The target is a transposase from Acinetobacter, or possibly one domain of it: MSKRHILKEVNAKSMCGMEIVVEQIFENTLEKNLTSAEIEQNWLPLSKIVISDKVINLDQDNTFAHPRTGKVFKVLNS

The starting binder was an antibody Fv, heavy chain then light: VH: EVQLVQSGAEVKKPGESLKISCKGSGYKFDESSIGWVRQMPGKGLEWMGIIDLLDSDTRYSPSFQGQVTISADKSISTAYLQWSSLKASDTAMYYCARTRDPGVTLYFWGQGTLVTVSS VL: DIQMTQSPSSLSASVGDRVTITCRASQSISNKLNWYQQKPGKAPKLLIYAASILLSGVPSRFSGSGSGTDFTLTISSLQPEDFATYYCQQFYSLPLTFGQGTKVEVK

Modelled complex:
Amino acid sequence: MSKRHILKEVNAKSMCGMEIVVEQIFENTLEKNLTSAEIEQNWLPLSKIVISDKVINLDQDNTFAHPRTGKVFKVLNS
Amino acid sequence: EVQLVQSGAEVKKPGESLKISCKGSGYKFDESSIGWVRQMPGKGLEWMGIIDLLDSDTRYSPSFQGQVTISADKSISTAYLQWSSLKASDTAMYYCARTRDPGVTLYFWGQGTLVTVSS
Amino acid sequence: DIQMTQSPSSLSASVGDRVTITCRASQSISNKLNWYQQKPGKAPKLLIYAASILLSGVPSRFSGSGSGTDFTLTISSLQPEDFATYYCQQFYSLPLTFGQGTKVEVK
Repeated sequence: MSKRHILKEVNAKSMCGMEIVVEQIFENTLEKNLTSAEIEQNWLPLSKIVISDKVINLDQDNTFAHPRTGKVFKVLNS
Repeated sequence: EVQLVQSGAEVKKPGESLKISCKGSGYKFDESSIGWVRQMPGKGLEWMGIIDLLDSDTRYSPSFQGQVTISADKSISTAYLQWSSLKASDTAMYYCARTRDPGVTLYFWGQGTLVTVSS
Repeated sequence: DIQMTQSPSSLSASVGDRVTITCRASQSISNKLNWYQQKPGKAPKLLIYAASILLSGVPSRFSGSGSGTDFTLTISSLQPEDFATYYCQQFYSLPLTFGQGTKVEVK
């Protein structure tokens, strides 16, 4: 059993309304008896994003501090 | 959408100077880095160096230090690769490529500029 | 400088084959290794970030594994569009270095 990971682009927004695009890590763990469609729909977001070649953990509110500027952004799940 | 468009193919003689360009578009070009990669005919990829567009910090591979100049003009979203005196061994395809943020992973690539140096 | 050595330099394969390409670093690079695909006449394309994380839009038949010095790119069932040259690249330290490439050719 192995876990698969992909990067997906997600939007993130600051308190002042600034929007950026970052990459979030998504995970898929194959379960037995899943169809191909169910496998493709079983990508779940981890609380981890990639900015500037660094993996950054999201807090419980789905937020992070940008490593270059220190500005706080919230990841938007859409 | 993110695009990198490189200047057209060049045919030059040894000793001539050359400056090729890489024009970017898309969101927040000036908050990324532009790397340059050489591919000699029939050969693999060689990392030449990278410029951070936010602060203009420029880093070169030791193999290319002093051989080329990497620069940028942020006002027109353009990075450059420049030789003061071309050699026949500079004949190659040159790619520019862009990071998503300041960093070194090359997510977006230009179409390449073929430089031919022959007498 | 960190040297990256790919194996094999080329291989011949048929559609449907499982293809495995390896990349060895001259020192530990943790998981700081990317994989690129290049088709003839085209610019390279980033396939895999940090040894094992696929870029969005990359088919799930591609996978990467490894950490430290030994890394593997696997194509589980080769498709016609996968005939290309594959490069690993470390991003652990400057200068960044590519492997010499592995050409996957039709048998």

The site consisted mostly of strands, including Arg4 to Leu7, Glu9, Glu23 and Val50, with Ser52, Asp53 and Arg68 in loops. Initially, CDR-L2 paired its backbone with the strand containing His5 and Leu7, while CDR-H3 met the acidic residues and Ser52.

Binder residues carry H: or L: for their chain, and target residues have no prefix. Numbering is sequential along each chain. All structures and binding effects here were predicted by computation, and none was measured in a laboratory.

## Round 1: H:103 and L:49

Changing H:glycine 103 to arginine and L:tyrosine 49 to phenylalanine ranked far below the start. No reliable complex emerged. L:Tyr49 had rested against Leu7 and Val50 and hydrogen-bonded to the Asp53 backbone, while H:Gly103 had grazed Asp53. Losing the hydroxyl, crowding the loop, or both could have been responsible.

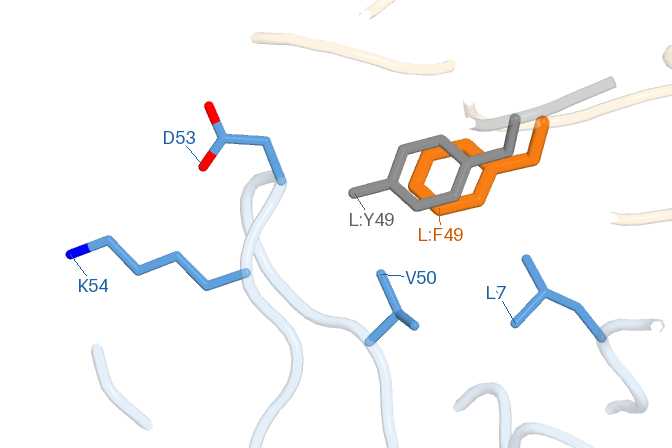
L:tyrosine 49 to phenylalanine, with the old side chain gray, the new one orange, and target Leu7, Val50, Asp53 and Lys54 blue. Only one of the repeated predictions is pictured each time, with dashes for its possible hydrogen bonds; only those that persist from model to model count as bonds in the text.

## Round 2: H:103 and L:54

With H:glycine 103 to serine and L:leucine 54 to phenylalanine, computed binding stayed about level, so the start remained the best design so far. H:Ser103 lay against Ser52 and Asp53. L:Phe54 kept the backbone hydrogen bonds to His5 and Leu7 and added packing against Arg4. The extra contacts brought no clear benefit.

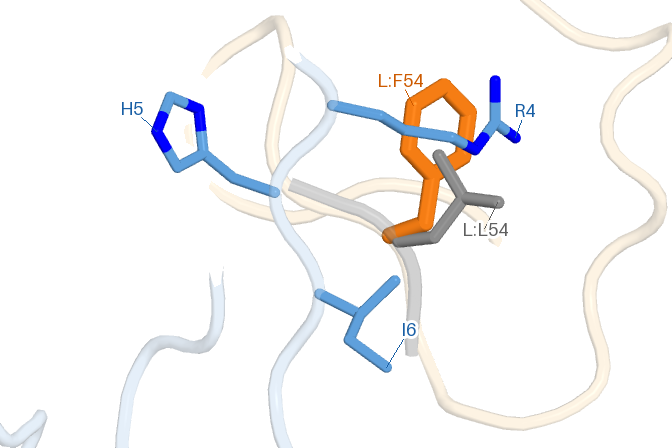
L:leucine 54 to phenylalanine beside target Arg4, His5 and Ile6.

## Round 3: H:105 and L:54

Substituting H:threonine 105 to arginine and L:leucine 54 to proline sent computed binding sharply down. The binder could not be placed with confidence. Proline lacks the amide hydrogen used in strand pairing, so it probably disrupted the bonds to His5 and Leu7. Arginine may also have been too long to reproduce the H:Thr105 hydrogen bond to Asp53.

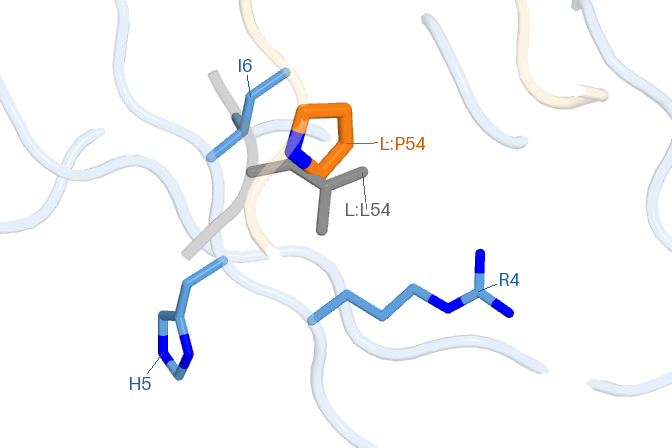
L:leucine 54 to proline beside target Arg4, His5 and Ile6.

## Round 4: H:33 and H:102

The pair H:serine 33 to lysine and H:proline 102 to tryptophan ranked higher, and both were carried forward. H:Trp102 gave up proline's backbone hydrogen bond to Ser52 but spread across His66 as well as Arg68. H:33 had no persistent target contact before or after. The broader packing may have helped, though neither substitution was tested alone.

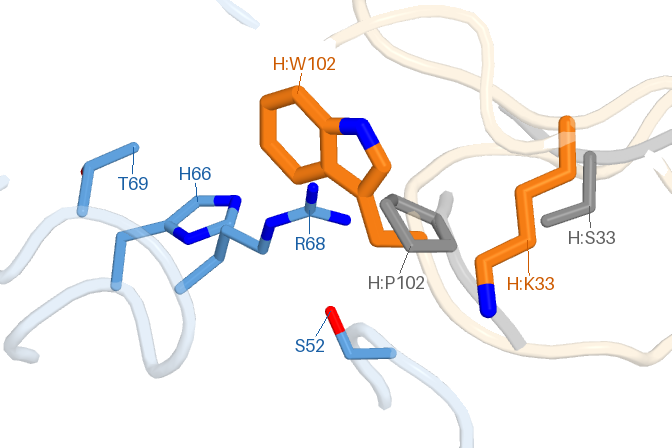
H:proline 102 to tryptophan and H:serine 33 to lysine, with target Ser52, His66 and Arg68.

## Round 5: H:102 and L:54

Changing H:tryptophan 102 to glutamine and L:leucine 54 to phenylalanine raised computed binding, making this the best design so far. H:Gln102 contacted Arg68 but not His66, and L:Phe54 again met Arg4. Elsewhere, losses included the H:Asp52 salt bridge to Arg68 and the L:Ser56 backbone bond to Leu7. Aromatic rings can stack favorably on arginine, but given round 2, that contact does not fully explain the gain.

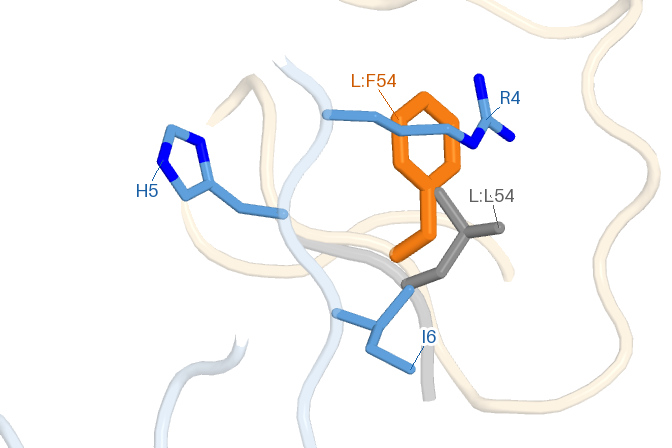
L:leucine 54 to phenylalanine with target Arg4, His5 and Ile6.

## Round 6: H:100 and H:104

Together, H:arginine 100 to asparagine and H:valine 104 to lysine ranked much lower, with no dependable bound structure. H:Arg100 had formed salt bridges with Glu9 and Glu23, which a short, neutral asparagine cannot replace. H:Val104 had bonded to Asp53 through its backbone, so lysine's role was less clear.

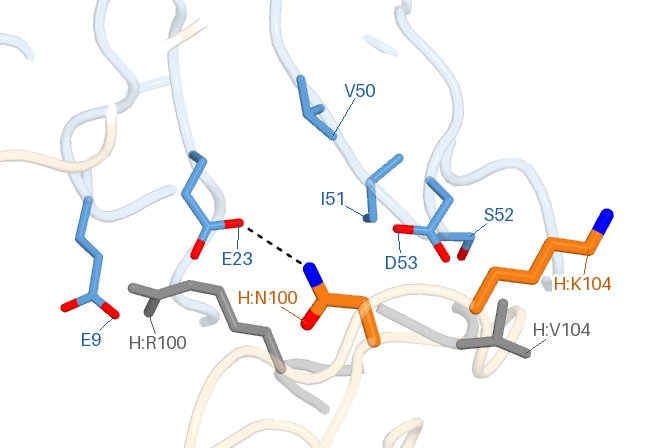
H:arginine 100 to asparagine and H:valine 104 to lysine, with target Glu9, Glu23 and Asp53.

## Round 7: H:103 and L:53

After H:glycine 103 to lysine and L:isoleucine 53 to leucine, computed binding fell steeply and the binder's position became uncertain. L:Ile53 had nestled among His5, Ile6, Leu7 and Ile25, where leucine's different branching might fit poorly. Alternatively, a long cation at H:103 may have disturbed the loop near Ser52 and Asp53.

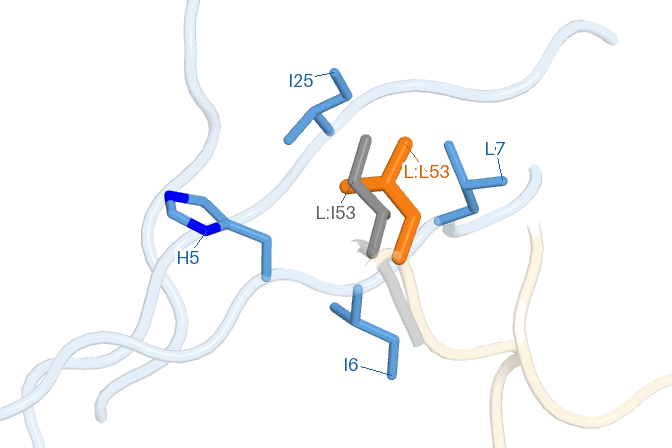
L:isoleucine 53 to leucine among target His5, Ile6, Leu7 and Ile25.

## Round 8: H:107 and L:30

The design with H:tyrosine 107 to lysine and L:serine 30 to aspartate ranked higher, and both substitutions were kept. H:Tyr107 had touched and hydrogen-bonded to Glu23, whereas H:Lys107 formed salt bridges with Glu9 and Glu23. L:30 made no lasting contact either way, and H:Gln102 eased off Arg68. A better charge match to the acidic patch was the likeliest explanation, although lysine's effect was not isolated.

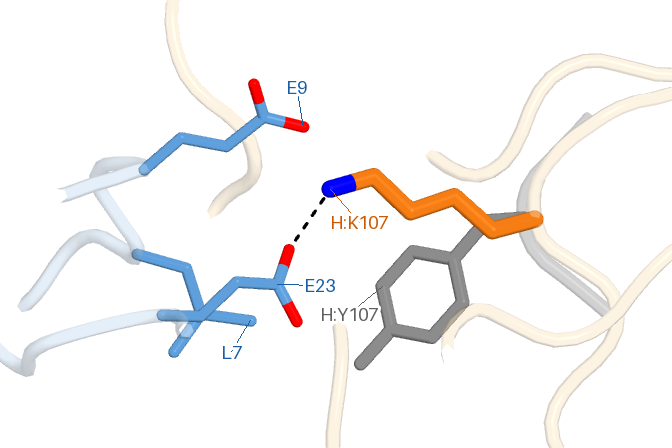
H:tyrosine 107 to lysine near target Leu7, Glu9 and Glu23.

## Round 9: L:55 and L:56

Changing L:leucine 55 to isoleucine and L:serine 56 to glutamine left the ranking essentially unchanged, and neither was adopted. L:55 only brushed Leu7 in either form and lost a faint contact with Glu23. L:Gln56 reached Lys8, where serine had skimmed Leu7, apparently to little net effect.

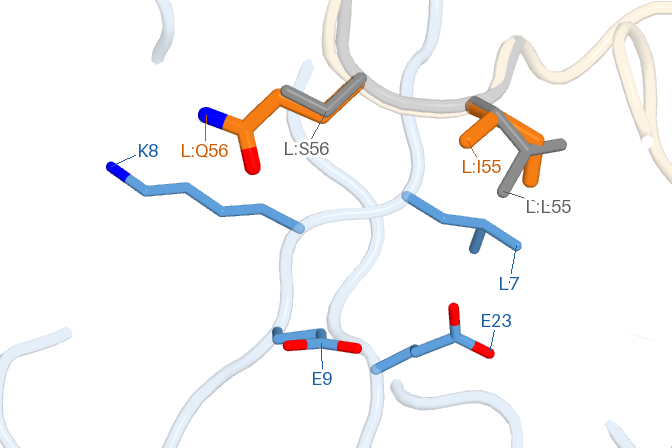
L:serine 56 to glutamine and L:leucine 55 to isoleucine, with target Leu7, Lys8, Glu9 and Glu23.

## Round 10: H:102 and L:54

With H:glutamine 102 to threonine and L:phenylalanine 54 to leucine, computed binding went down. H:Thr102 hydrogen-bonded to Ser52, which glutamine had only grazed. L:Leu54 preserved the strand pairing but packed against Ile6 instead of Arg4, and L:Tyr49 lost its packing against Asp53. Those losses may have outweighed the gains, which included a restored L:Ser56 bond to Leu7.

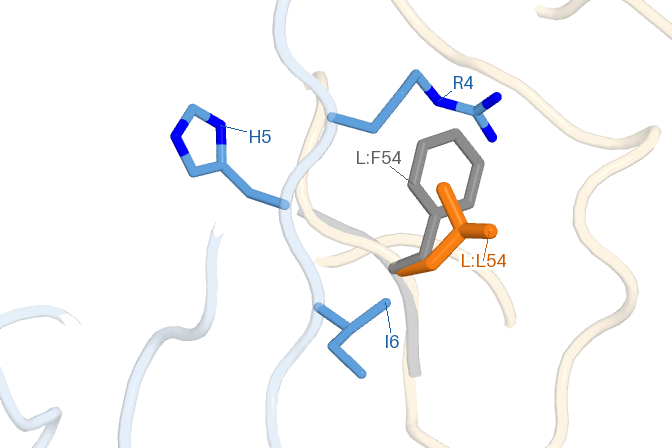
L:phenylalanine 54 to leucine beside target Arg4, His5 and Ile6.

## Round 11: H:102 and L:54

Combining H:glutamine 102 to proline with L:phenylalanine 54 to leucine ranked far below the best design so far. H:Pro102 leaned on Arg68, L:Leu54 again traded Arg4 for Ile6, and L:Tyr49 lost its hydrogen bond to Asp53. Only H:102 differed from round 10, so proline suited this background less than threonine, perhaps because it constrained the loop.

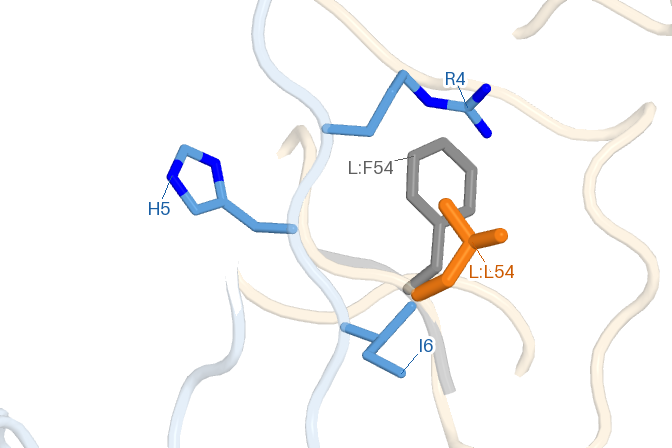
L:phenylalanine 54 to leucine with target Arg4, His5 and Ile6.

## Round 12: H:101

On its own, H:aspartate 101 to leucine ranked lower. Aspartate had hydrogen-bonded to the Ser52 backbone. Leucine did so through its own backbone and added packing against Val21, Val22 and Glu23. However, neighboring H:Arg100 lost Glu9 and its packing against Glu23, gaining a salt bridge to Asp53. The new packing seemingly came at the cost of displacing a more useful residue.

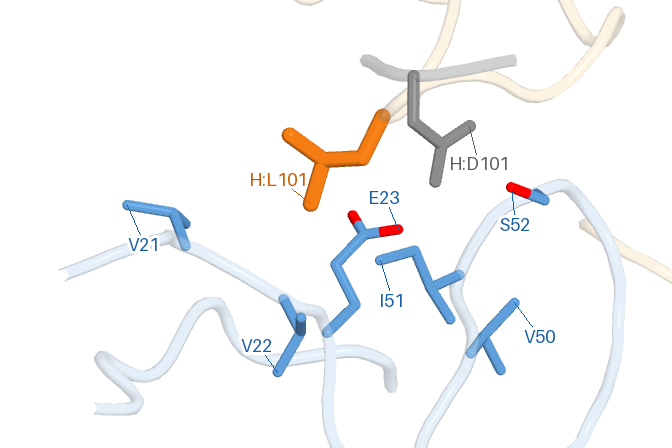
H:aspartate 101 to leucine near target Val21, Val22, Glu23 and Ser52.

## Round 13: L:49

The single substitution L:tyrosine 49 to tryptophan raised computed binding and was carried forward. This framework position still contacted Leu7, Val50 and Asp53, still hydrogen-bonded to Asp53, and now reached Val55. The larger ring probably covered the hydrophobic patch better while retaining a hydrogen-bond donor. Elsewhere, H:Tyr27 gained packing against Ile20, as did H:Leu54 against Arg68.

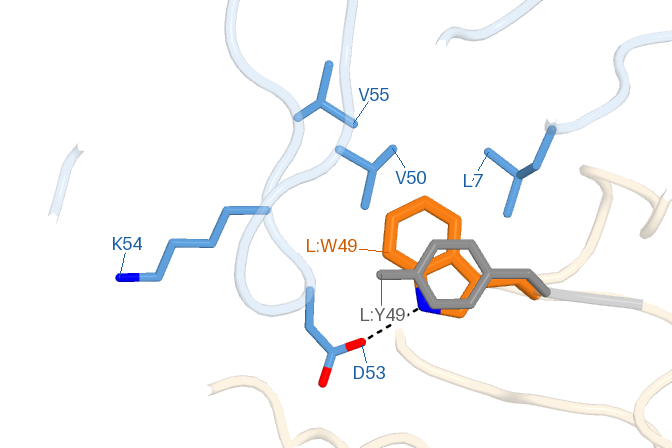
L:tyrosine 49 to tryptophan among target Leu7, Val50, Asp53 and Val55.

## Round 14: H:27 and H:103

Changing H:tyrosine 27 to glutamate and H:glycine 103 to arginine caused a large drop in computed binding. H:Glu27 lost tyrosine's contacts with Ile20 and the Glu19 backbone. H:Arg103 pressed against Ser52 and Asp53 and formed a salt bridge to Glu23, but H:Arg100 stopped packing against Glu23 and H:Asp101 lost its bond to Ser52. Either substitution could have done the damage.

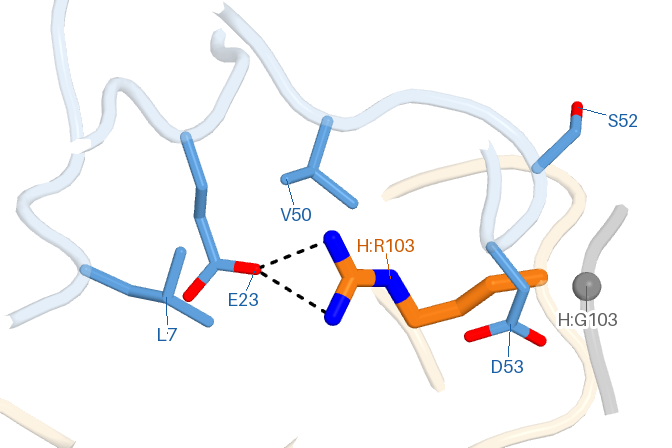
H:glycine 103 to arginine near target Glu23, Ser52 and Asp53.

## Round 15: H:105

Tested alone, H:threonine 105 to phenylalanine ranked much lower. The backbone hydrogen bond to Asp53 survived, but the side-chain bond disappeared with the hydroxyl. H:Tyr27, H:Arg100 and H:Asp101 also lost contacts, and gains at Glu9, His66 and Arg68 did not compensate. This suggested a need for a small hydrogen-bond donor here.

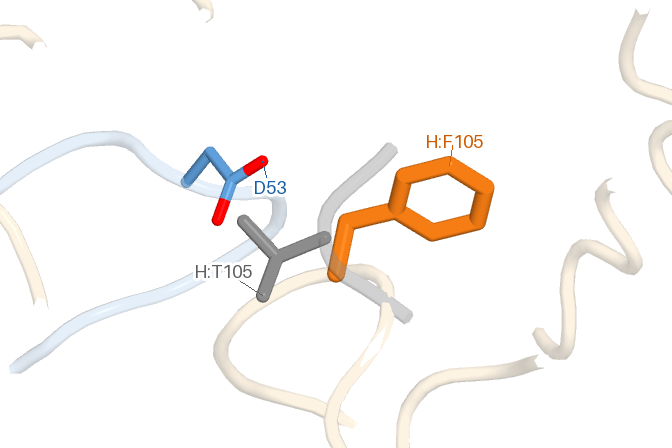
H:threonine 105 to phenylalanine beside target Asp53.

## Round 16: H:101 and H:105

With H:aspartate 101 to tryptophan and H:threonine 105 to aspartate, computed binding went down sharply. H:Trp101 lost the Ser52 bond and found no stable partner. H:Asp105 kept its backbone bond to Asp53 but put a negative charge beside it, and H:Val104 lost its own bond to that residue. Charge repulsion plausibly contributed, as might tryptophan's bulk.

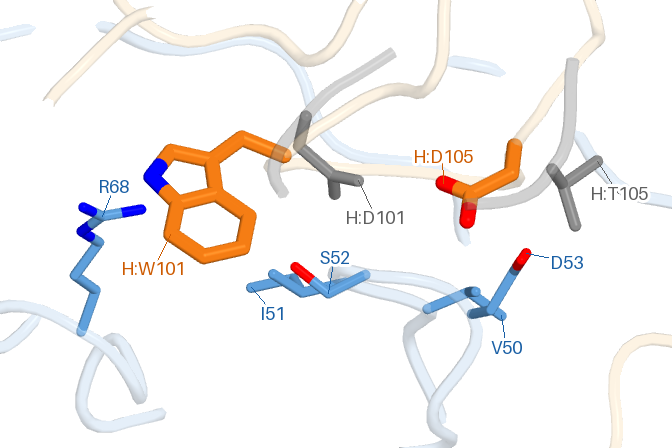
H:aspartate 101 to tryptophan and H:threonine 105 to aspartate, with target Ser52, Asp53 and Arg68.

## What the predictions favored

The best design overall came from round 13. It ranked far above the start, had a confidently predicted interface, and carried H:Lys33, H:Gln102, H:Lys107, L:Asp30, L:Trp49 and L:Phe54.

Its sequence was: VH: EVQLVQSGAEVKKPGESLKISCKGSGYKFDESKIGWVRQMPGKGLEWMGIIDLLDSDTRYSPSFQGQVTISADKSISTAYLQWSSLKASDTAMYYCARTRDQGVTLKFWGQGTLVTVSS VL: DIQMTQSPSSLSASVGDRVTITCRASQSIDNKLNWYQQKPGKAPKLLIWAASIFLSGVPSRFSGSGSGTDFTLTISSLQPEDFATYYCQQFYSLPLTFGQGTKVEVK

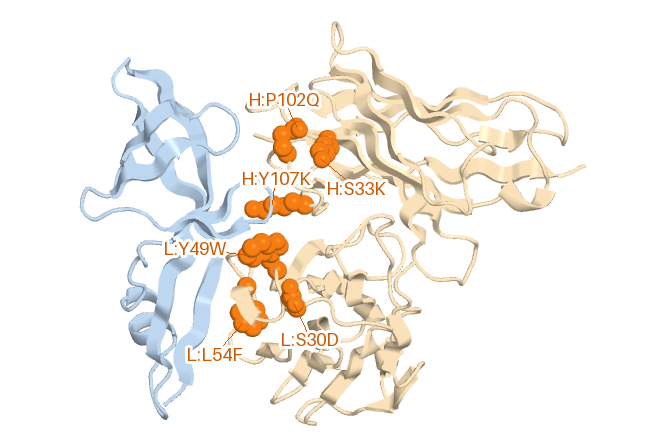
The final complex, with the target pale blue, the binder pale orange, and side chains that differ from the start as orange spheres.

On the light chain, the predictions favored a large aromatic with a hydrogen-bond donor at L:49, facing Leu7, Val50, Asp53 and Val55. Tryptophan there was the only gain traced to a single substitution. They also favored intact backbone pairing between L:54 and the His5 to Leu7 strand. L:Ile53 and an aromatic L:54 against Arg4 had support only from paired substitutions.

On the heavy chain, they favored positive side chains at H:100 and H:107 facing the Glu9 and Glu23 patch, aspartate at H:101 beside Ser52, and threonine's small hydroxyl-bearing side chain at H:105 beside Asp53. More tentatively, they favored a small residue at H:103 and tyrosine at H:27.

The choices to avoid were bulky or charged residues at H:105, large hydrophobics at H:101, long cations at H:103, and proline at L:54 or H:102, though several appeared only in pairs. Added contacts tended not to raise computed binding when they disturbed the existing ones at Glu9, Glu23 and Asp53.